Substitutions in a nanobody designed against an actinomycete Hsp70 protein

The target is an Hsp70 family protein from Actinomycetota, possibly just one domain of it. The site combines the face of a helix with neighboring strands and loops. All structures and binding effects described here come from computation and should not be taken as experimental results.

Target sequence: MSDRAYHLGIDLGTTFTACGLARDGRAEVVTLGVRTAAVPTVAHRLAGGAFLGGEAAENRAVSEPARVAREFKRRLGDPTPLLLGGQPVDPTRLYAEVLGWVVDHARTTEGQGPELVAVTHPAT

Starting nanobody: QVQLVESGGGLVQAGGSLRLSCAASGFTFIPLVLAWYRQAPGKEREWVAAIITVLGATKYADSVKGRFTISRDNAKNTVYLQMNSLKPEDTAVYYCYVLADRRYWGQGTQVTVSA

Here is the predicted structure of the unmutated complex.
Amino acid sequence: MSDRAYHLGIDLGTTFTACGLARDGRAEVVTLGVRTAAVPTVAHRLAGGAFLGGEAAENRAVSEPARVAREFKRRLGDPTPLLLGGQPVDPTRLYAEVLGWVVDHARTTEGQGPELVAVTHPAT
Amino acid sequence: QVQLVESGGGLVQAGGSLRLSCAASGFTFIPLVLAWYRQAPGKEREWVAAIITVLGATKYADSVKGRFTISRDNAKNTVYLQMNSLKPEDTAVYYCYVLADRRYWGQGTQVTVSA
């Protein structure tokens, strides 16, 4: 498995999220979208309480705009919650939910989990 | 093989306290997120508290703020939820959650708060 082992790097930005992987000293871009490397940094709160990220969340903005949050990284440290479908959600929690979505997406795409995950997140 | 094992649930009268533990075994890791969720019968699973280690932040749902405290013991690979001033509406199955190389969930521990 060492030949398939990789390290995952995540850039969860204010507007866009991207990630890459490193395997045996070589870097690759992970395709987070349908045909794109980067996806919008958005979160959509499902009725069951789970969250969607990426293009799936963006697509829900048309039909359910009140359940989609954007640019919440700008709000890290702000105690004021966002309302998603009438439910208050802390911006820091949204960051954590999208982060989980990215990790899970990468694992699914690669067919195995990374050996290490690194996150690049300049905090304010 | 990573496993999350919750303990400390049970029956308690309103106003009482419980301390939940979640022991992680199977590998040593530096998690990105440590959290507790809960789900009452007929309700959606809801977030309760989290340590977002990559941000150095600890956050709570408004419904438990001031009553519950999440903490961790890195030497024991254990996450805790101290629950004080318990109310009947806190009755639920409580699930431990860890985000590391993937999402991990515990099997849950029942907390029942009687009037």

Both chains are numbered sequentially, without an antibody numbering scheme. Each mutant is built from, and compared with, the current lead, which at first is the starting nanobody.

The first mutant has phenylalanine in place of Val33, lysine in place of Tyr97 and tyrosine in place of Arg103, and it is a much poorer predicted binder. In the starting design, Val33 of CDR1 rests on target Ala96. In CDR3, Tyr97 only grazes target Gly100, while Arg103 hydrogen bonds to that glycine's backbone. The mutant has no reliable binding mode, and no single substitution can be blamed.

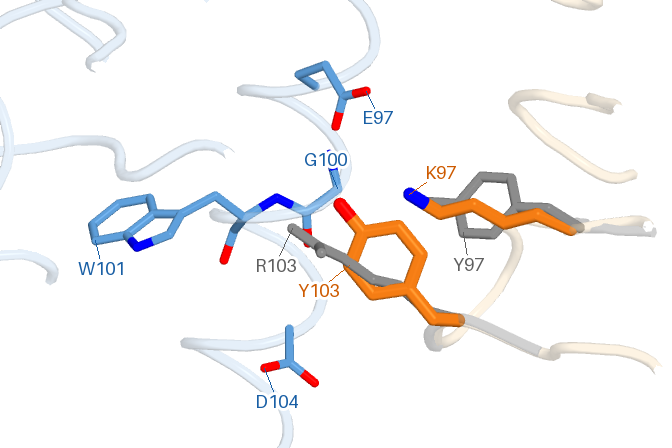
Tyr103 and Lys97 overlaid on the earlier pose near target Glu97, Gly100 and Asp104, with old side chains gray, new ones orange and target residues blue. These views use one predicted model apiece and draw its polar contacts as dashes; the text follows the consensus of the predictions, so the two can differ.

With threonine in place of Val33, glutamine in place of Tyr97 and histidine in place of Arg103, computed binding again goes down sharply. These smaller, polar replacements also leave the nanobody without a convincing placement on the helix. Their individual effects cannot be separated, and the starting design remains the current lead.

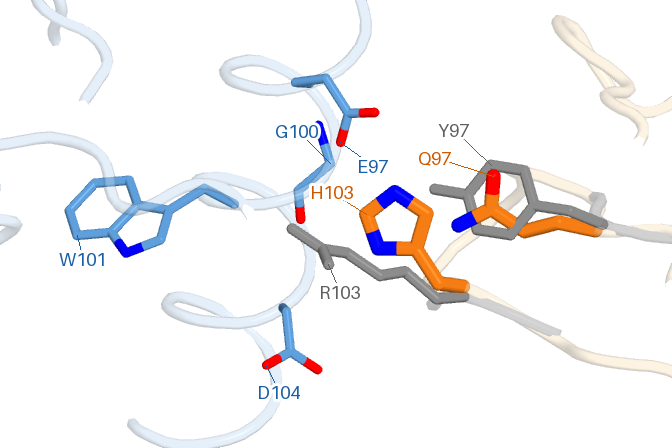
Histidine for Arg103 and glutamine for Tyr97, overlaid on the earlier pose near target Glu97, Gly100 and Asp104.

Histidine in place of Val54, in CDR2, gives a better predicted binder. Valine touches only target Val119. Histidine keeps that contact and also lies against target Tyr95 and hydrogen bonds to it, suggesting that a ring with polar nitrogens suits this partly polar spot. Elsewhere, binder Ile52 gains target Tyr95 and binder Phe29 gains target Leu116 and Val117, while contacts with target Ala47 and Leu76 disappear. This mutant becomes the current lead.

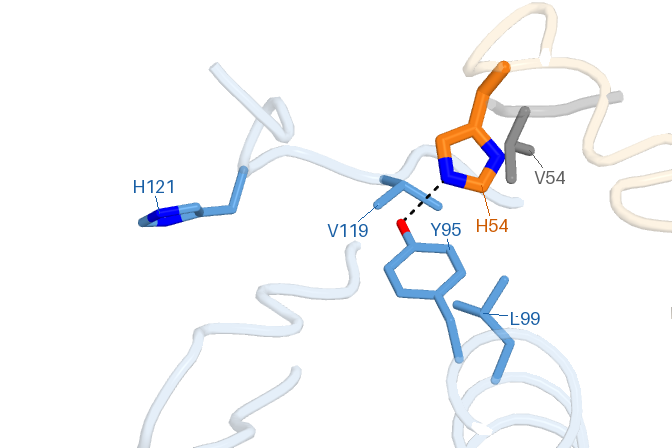
Histidine for Val54, with target Tyr95, Leu99, Val119 and His121.

Computed binding drops steeply with threonine in place of Ile52. This CDR2 isoleucine sits against target Thr92 and Tyr95, and the mutant cannot be placed with confidence. Threonine is also branched, but it is shorter and carries a hydroxyl, so it probably covers this part of the helix less well.

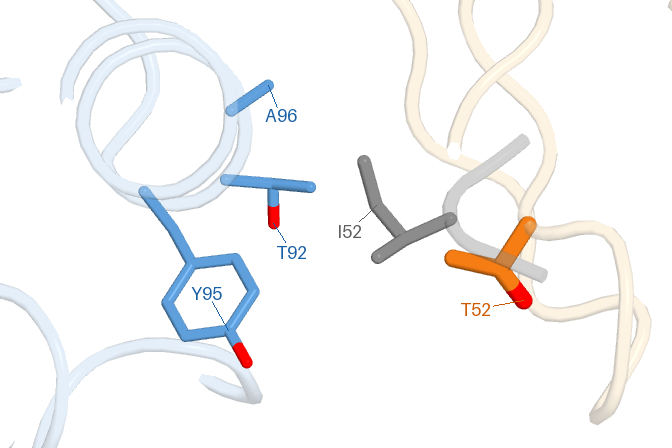
Threonine for Ile52, overlaid on the earlier pose with target Thr92, Tyr95 and Ala96.

Valine in place of Arg103 makes a far poorer predicted binder. In the current lead, the arginine lies across target Gly100 and forms salt bridges with target Glu97 and Asp104, acidic residues on the same face of the helix. Valine has neither the charge nor the reach to do this, which may be why no dependable pose emerges.

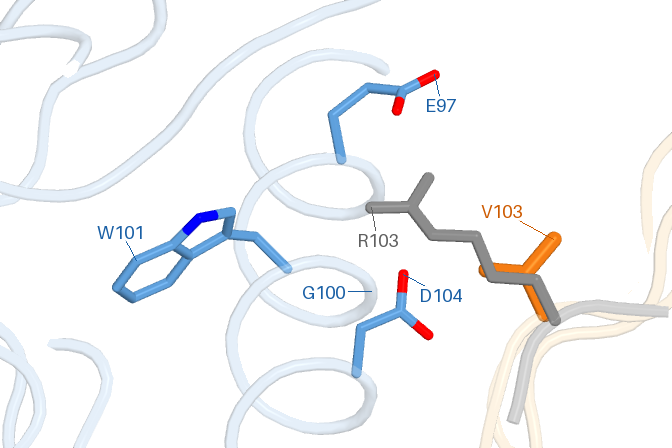
Valine for Arg103, overlaid on the earlier pose with target Glu97, Gly100 and Asp104.

Asparagine in place of Ala100 leaves computed binding essentially unchanged. Both side chains at this CDR3 position merely brush target Val103 and Val117, and the added amide finds no partner on the target. The current lead keeps alanine.

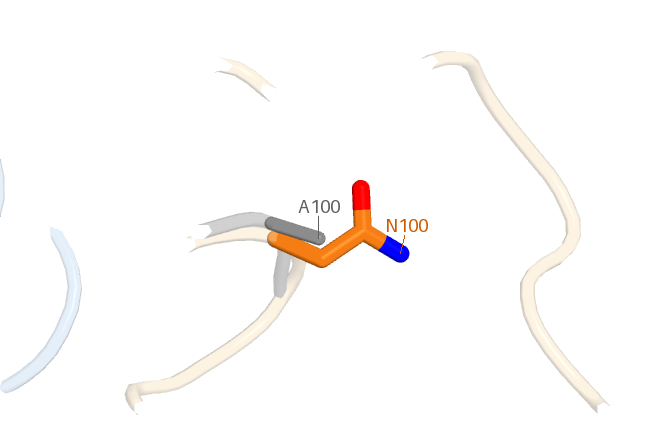
Asparagine for Ala100, with no target residue close enough to be drawn.

The mutant with isoleucine in place of binder Leu99 is a comparable predicted binder. The CDR3 leucine contacts target Leu99, Gly100 and Val103, whereas isoleucine retains only Gly100. A nonpolar side chain of the same size seems sufficient despite the reduced contact. Leucine is kept.

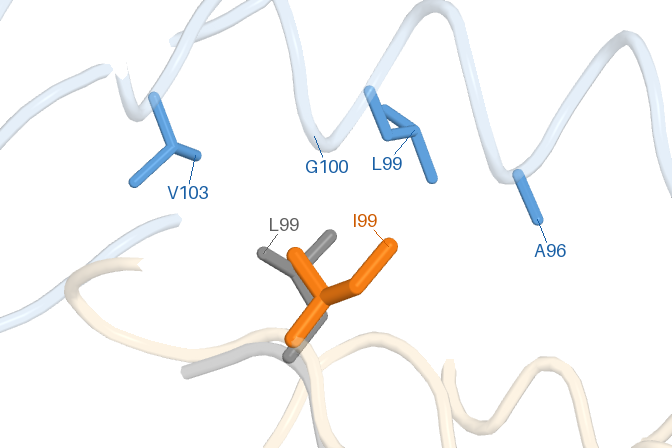
Isoleucine for binder Leu99, with target Ala96, Leu99, Gly100 and Val103.

When proline stands in place of Asp101, computed binding goes down markedly. This CDR3 aspartate rests on target loop residues Gly113 and Pro114, and the mutant's position is uncertain. Those contacts alone do not explain so large an effect. Proline restricts the backbone and removes its amide hydrogen, so it may distort CDR3.

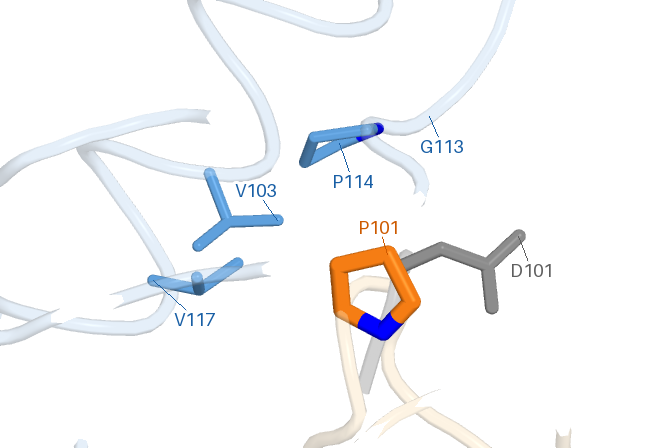
Proline for Asp101, with target Val103, Gly113, Pro114 and Val117.

Tyrosine in place of binder Leu99 yields a much poorer predicted binder, with no trustworthy pose. Leucine fits against target Leu99, Gly100 and Val103, where the glycine lets it approach the helix closely. Since isoleucine is tolerated here, the likely difficulty is the bulk or the hydroxyl of the tyrosine ring.

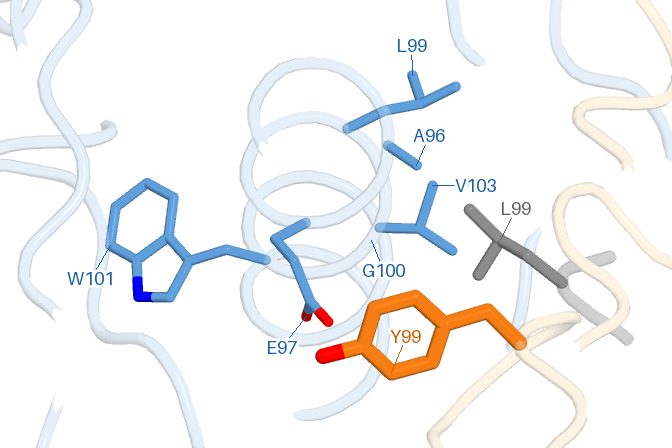
Tyrosine for binder Leu99, with target Ala96, Leu99, Gly100 and Val103.

Another mutant combines isoleucine in place of Leu32, alanine in place of His54 and glycine in place of Leu55, and computed binding falls a long way. In the current lead, Leu32 of CDR1 contacts target Val117 and Val119, while His54 and Leu55 both meet target Tyr95. No settled complex is predicted. Trimming two CDR2 side chains plausibly uncovers the tyrosine, although the three substitutions are not isolated.

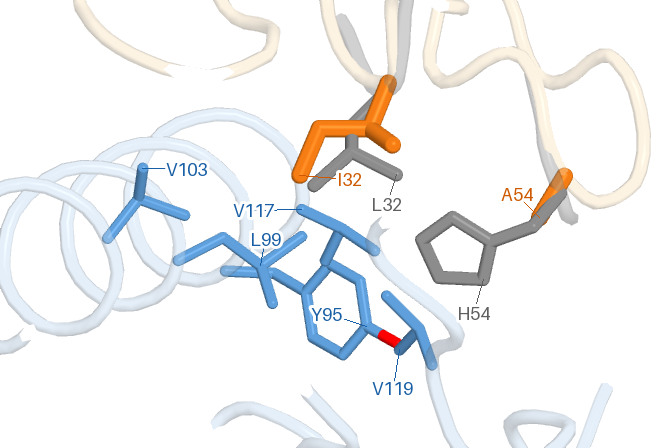
Isoleucine for Leu32 and alanine for His54, with target Tyr95, Leu99, Val117 and Val119.

With lysine in place of Arg103, the nanobody is a far poorer predicted binder and lacks a reliable pose. Lysine keeps the positive charge, so charge alone does not suffice. The longer arginine, whose broad guanidinium group offers several hydrogen bond donors, is probably better able to engage target Glu97 and Asp104 together.

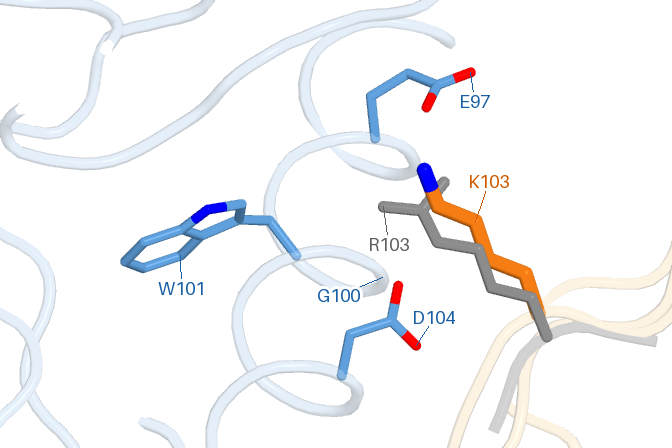
Lysine for Arg103, overlaid on the earlier pose with target Glu97, Gly100 and Asp104.

Isoleucine in place of Phe29 sends computed binding sharply down. The CDR1 phenylalanine lies along target Glu115, Leu116 and Val117, where a loop enters a strand, and the mutant has no well-defined placement. A flat ring may cover this stretch, or support the shape of CDR1, better than a branched side chain.

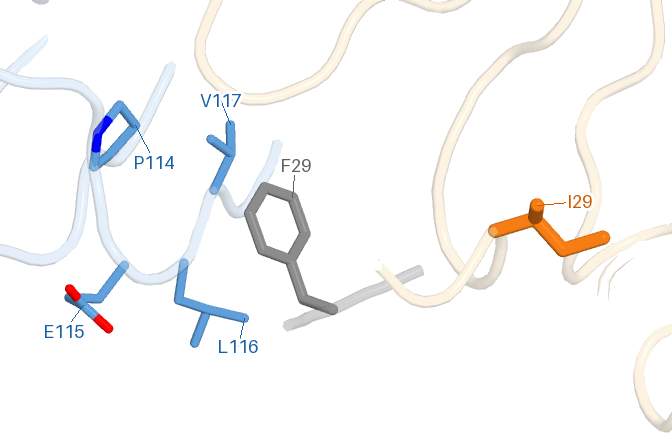
Isoleucine for Phe29, overlaid on the earlier pose with target Glu115, Leu116 and Val117.

A much poorer predicted binder results from methionine in place of His54. The histidine contacts target Tyr95 and Val119, and the mutant is not confidently positioned. Methionine is ill suited to replace the hydrogen bond to Tyr95. However, the original valine holds a pose without that bond, so methionine's length and flexibility may also count against it.

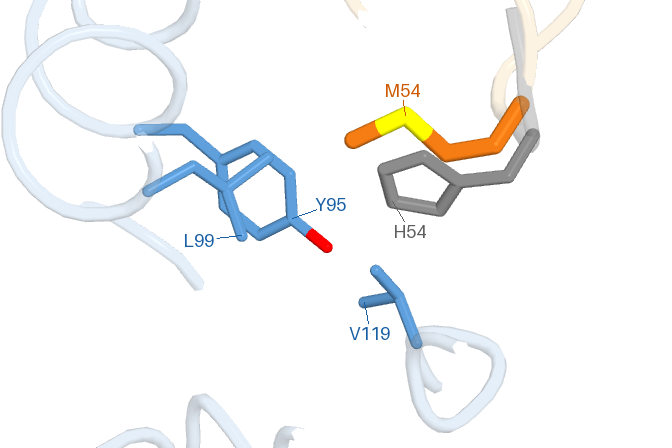
Methionine for His54, with target Tyr95, Leu99 and Val119.

Tyrosine in place of Arg103, this time alone, lowers computed binding greatly and gives no credible pose. The neutral ring cannot form the salt bridges with target Glu97 and Asp104. Together with the valine and lysine mutants, this suggests that the site needs arginine's combination of charge, length and shape.

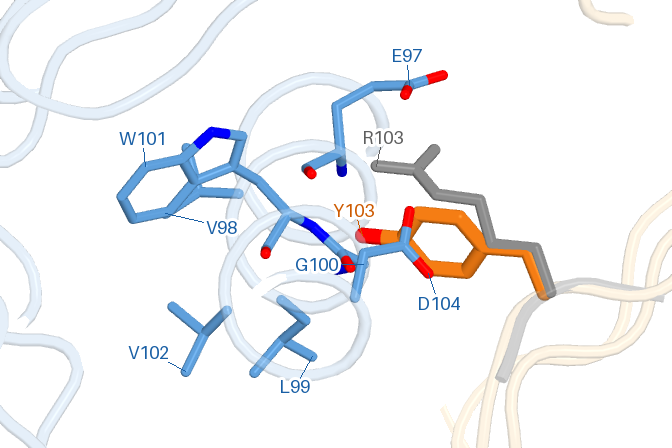
Tyrosine for Arg103, overlaid on the earlier pose with target Glu97, Gly100, Trp101 and Asp104.

With arginine in place of Lys59, computed binding goes up. The CDR2 lysine simply rests on target Thr92. Arginine keeps that contact, adds a hydrogen bond to the threonine and reaches target Asp90 in the adjoining loop. Its larger polar head appears well matched to this hydroxyl and acid pair, and the mutant becomes the current lead.

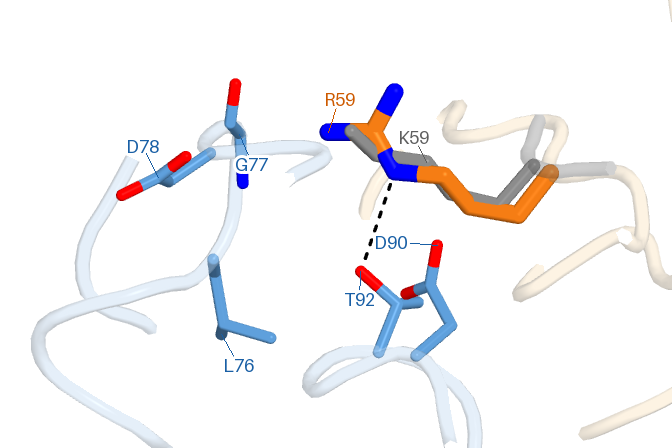
Arginine for Lys59, with target Gly77, Asp78, Asp90 and Thr92.

Phenylalanine in place of Ile52 is a substitution that gives a poorer predicted binder. The ring keeps target Thr92 and Tyr95 and adds Ala96, but binder Val33 loses that alanine and binder Phe29 loses target Leu116 and Val117. New contacts from binder Ile30, Leu32 and Tyr37 do not compensate. The larger side chain seems to displace its neighbors, so with the threonine result, a medium-sized nonpolar residue looks preferable.

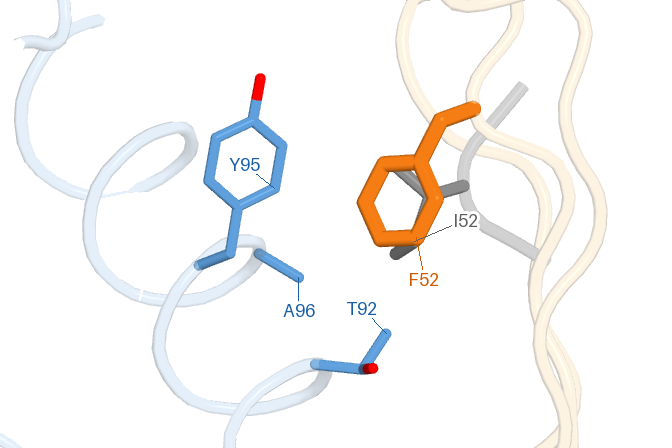
Phenylalanine for Ile52, with target Thr92, Tyr95 and Ala96.

The mutant carrying isoleucine in place of Leu32, isoleucine in place of Leu55 and leucine in place of Ala57 is a better predicted binder. Position 32 extends its contact from target Val117 to include Leu99 and Val119, and position 55 moves from target Tyr95 to His121. In CDR2, Ala57 has no stable partner, whereas leucine reaches target Leu76, Gly77 and Thr92.

Broader nonpolar coverage may explain the gain, though no one substitution can be credited. It comes despite binder Phe29 losing target Leu116 and Val117, and binder Arg59 losing its hydrogen bond to target Thr92. All three substitutions are carried into the current lead.

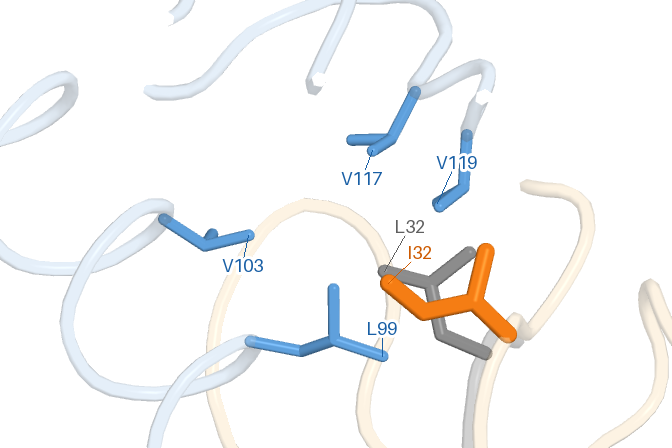
Isoleucine for Leu32, with target Leu99, Val103, Val117 and Val119.

With aspartate in place of Val33, glutamine in place of Arg59 and threonine in place of Asp101, computed binding goes down substantially. Asp33 trades the contact with target Ala96 for a salt bridge with target Arg93. Gln59 keeps target Thr92 but loses Gly77 and the salt bridge that arginine makes with Asp90 in the current lead. Thr101 still touches target Pro114. The nanobody shifts, parting binder Phe29 from target Glu115 and binder Ile32 from target Leu99. The new salt bridge evidently does not offset these losses, though their causes cannot be separated.

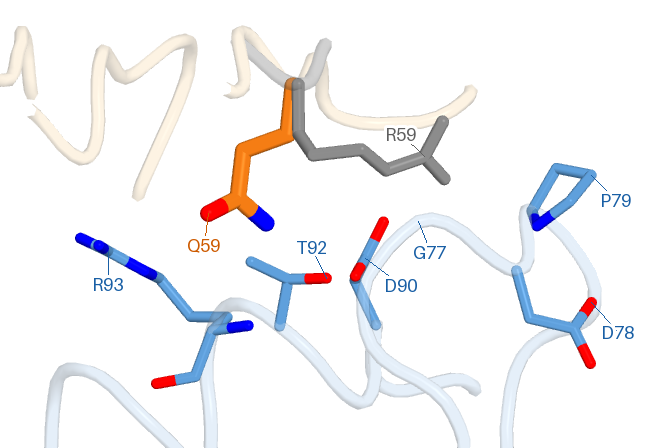
Glutamine for Arg59, with target Gly77, Asp90, Thr92 and Arg93.

The best design overall carries Ile32, His54, Ile55, Leu57 and Arg59. It is a far better predicted binder than the starting nanobody, with moderate confidence in its modelled interface.

Final sequence: QVQLVESGGGLVQAGGSLRLSCAASGFTFIPIVLAWYRQAPGKEREWVAAIITHIGLTRYADSVKGRFTISRDNAKNTVYLQMNSLKPEDTAVYYCYVLADRRYWGQGTQVTVSA

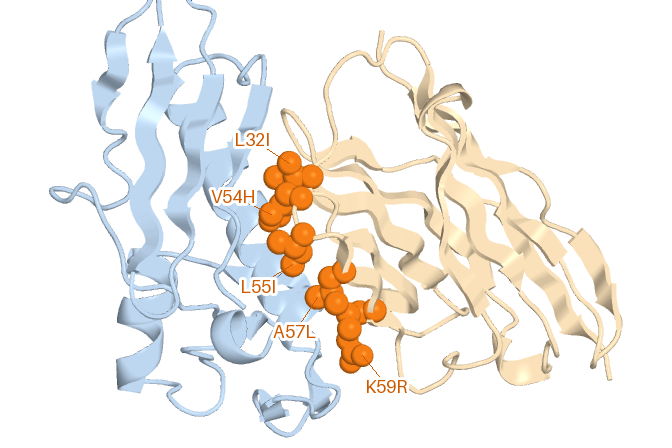
The final complex, with the target pale blue, the binder pale orange and the side chains that differ from the start as orange spheres.

For this target, the predictions favor a nonpolar center bordered by specific polar contacts. Medium-sized aliphatic side chains suit binder position 52, against target Thr92 and Tyr95, and binder position 99, against target Leu99, Gly100 and Val103. Binder Ile32, Ile55 and Leu57, favored as a group, extend this coverage to target Val117, Val119, His121 and Leu76. Among the polar contacts, the predictions favor histidine at binder position 54 for target Tyr95, arginine at 59 for target Asp90 and Thr92, and arginine at 103 for target Glu97 and Asp104. Phenylalanine is preferred at binder position 29. Framework Tyr37, Glu44 and Trp47 also meet the target, at Glu97, Arg45 and Arg93 respectively, but are untested.

The predictions argue against aromatic bulk at binder positions 52 and 99, threonine at 52, methionine at 54, isoleucine at 29, proline at 101 and replacing Arg103, even with lysine. Every mutant altering binder Val33 also fares poorly, though always alongside other substitutions.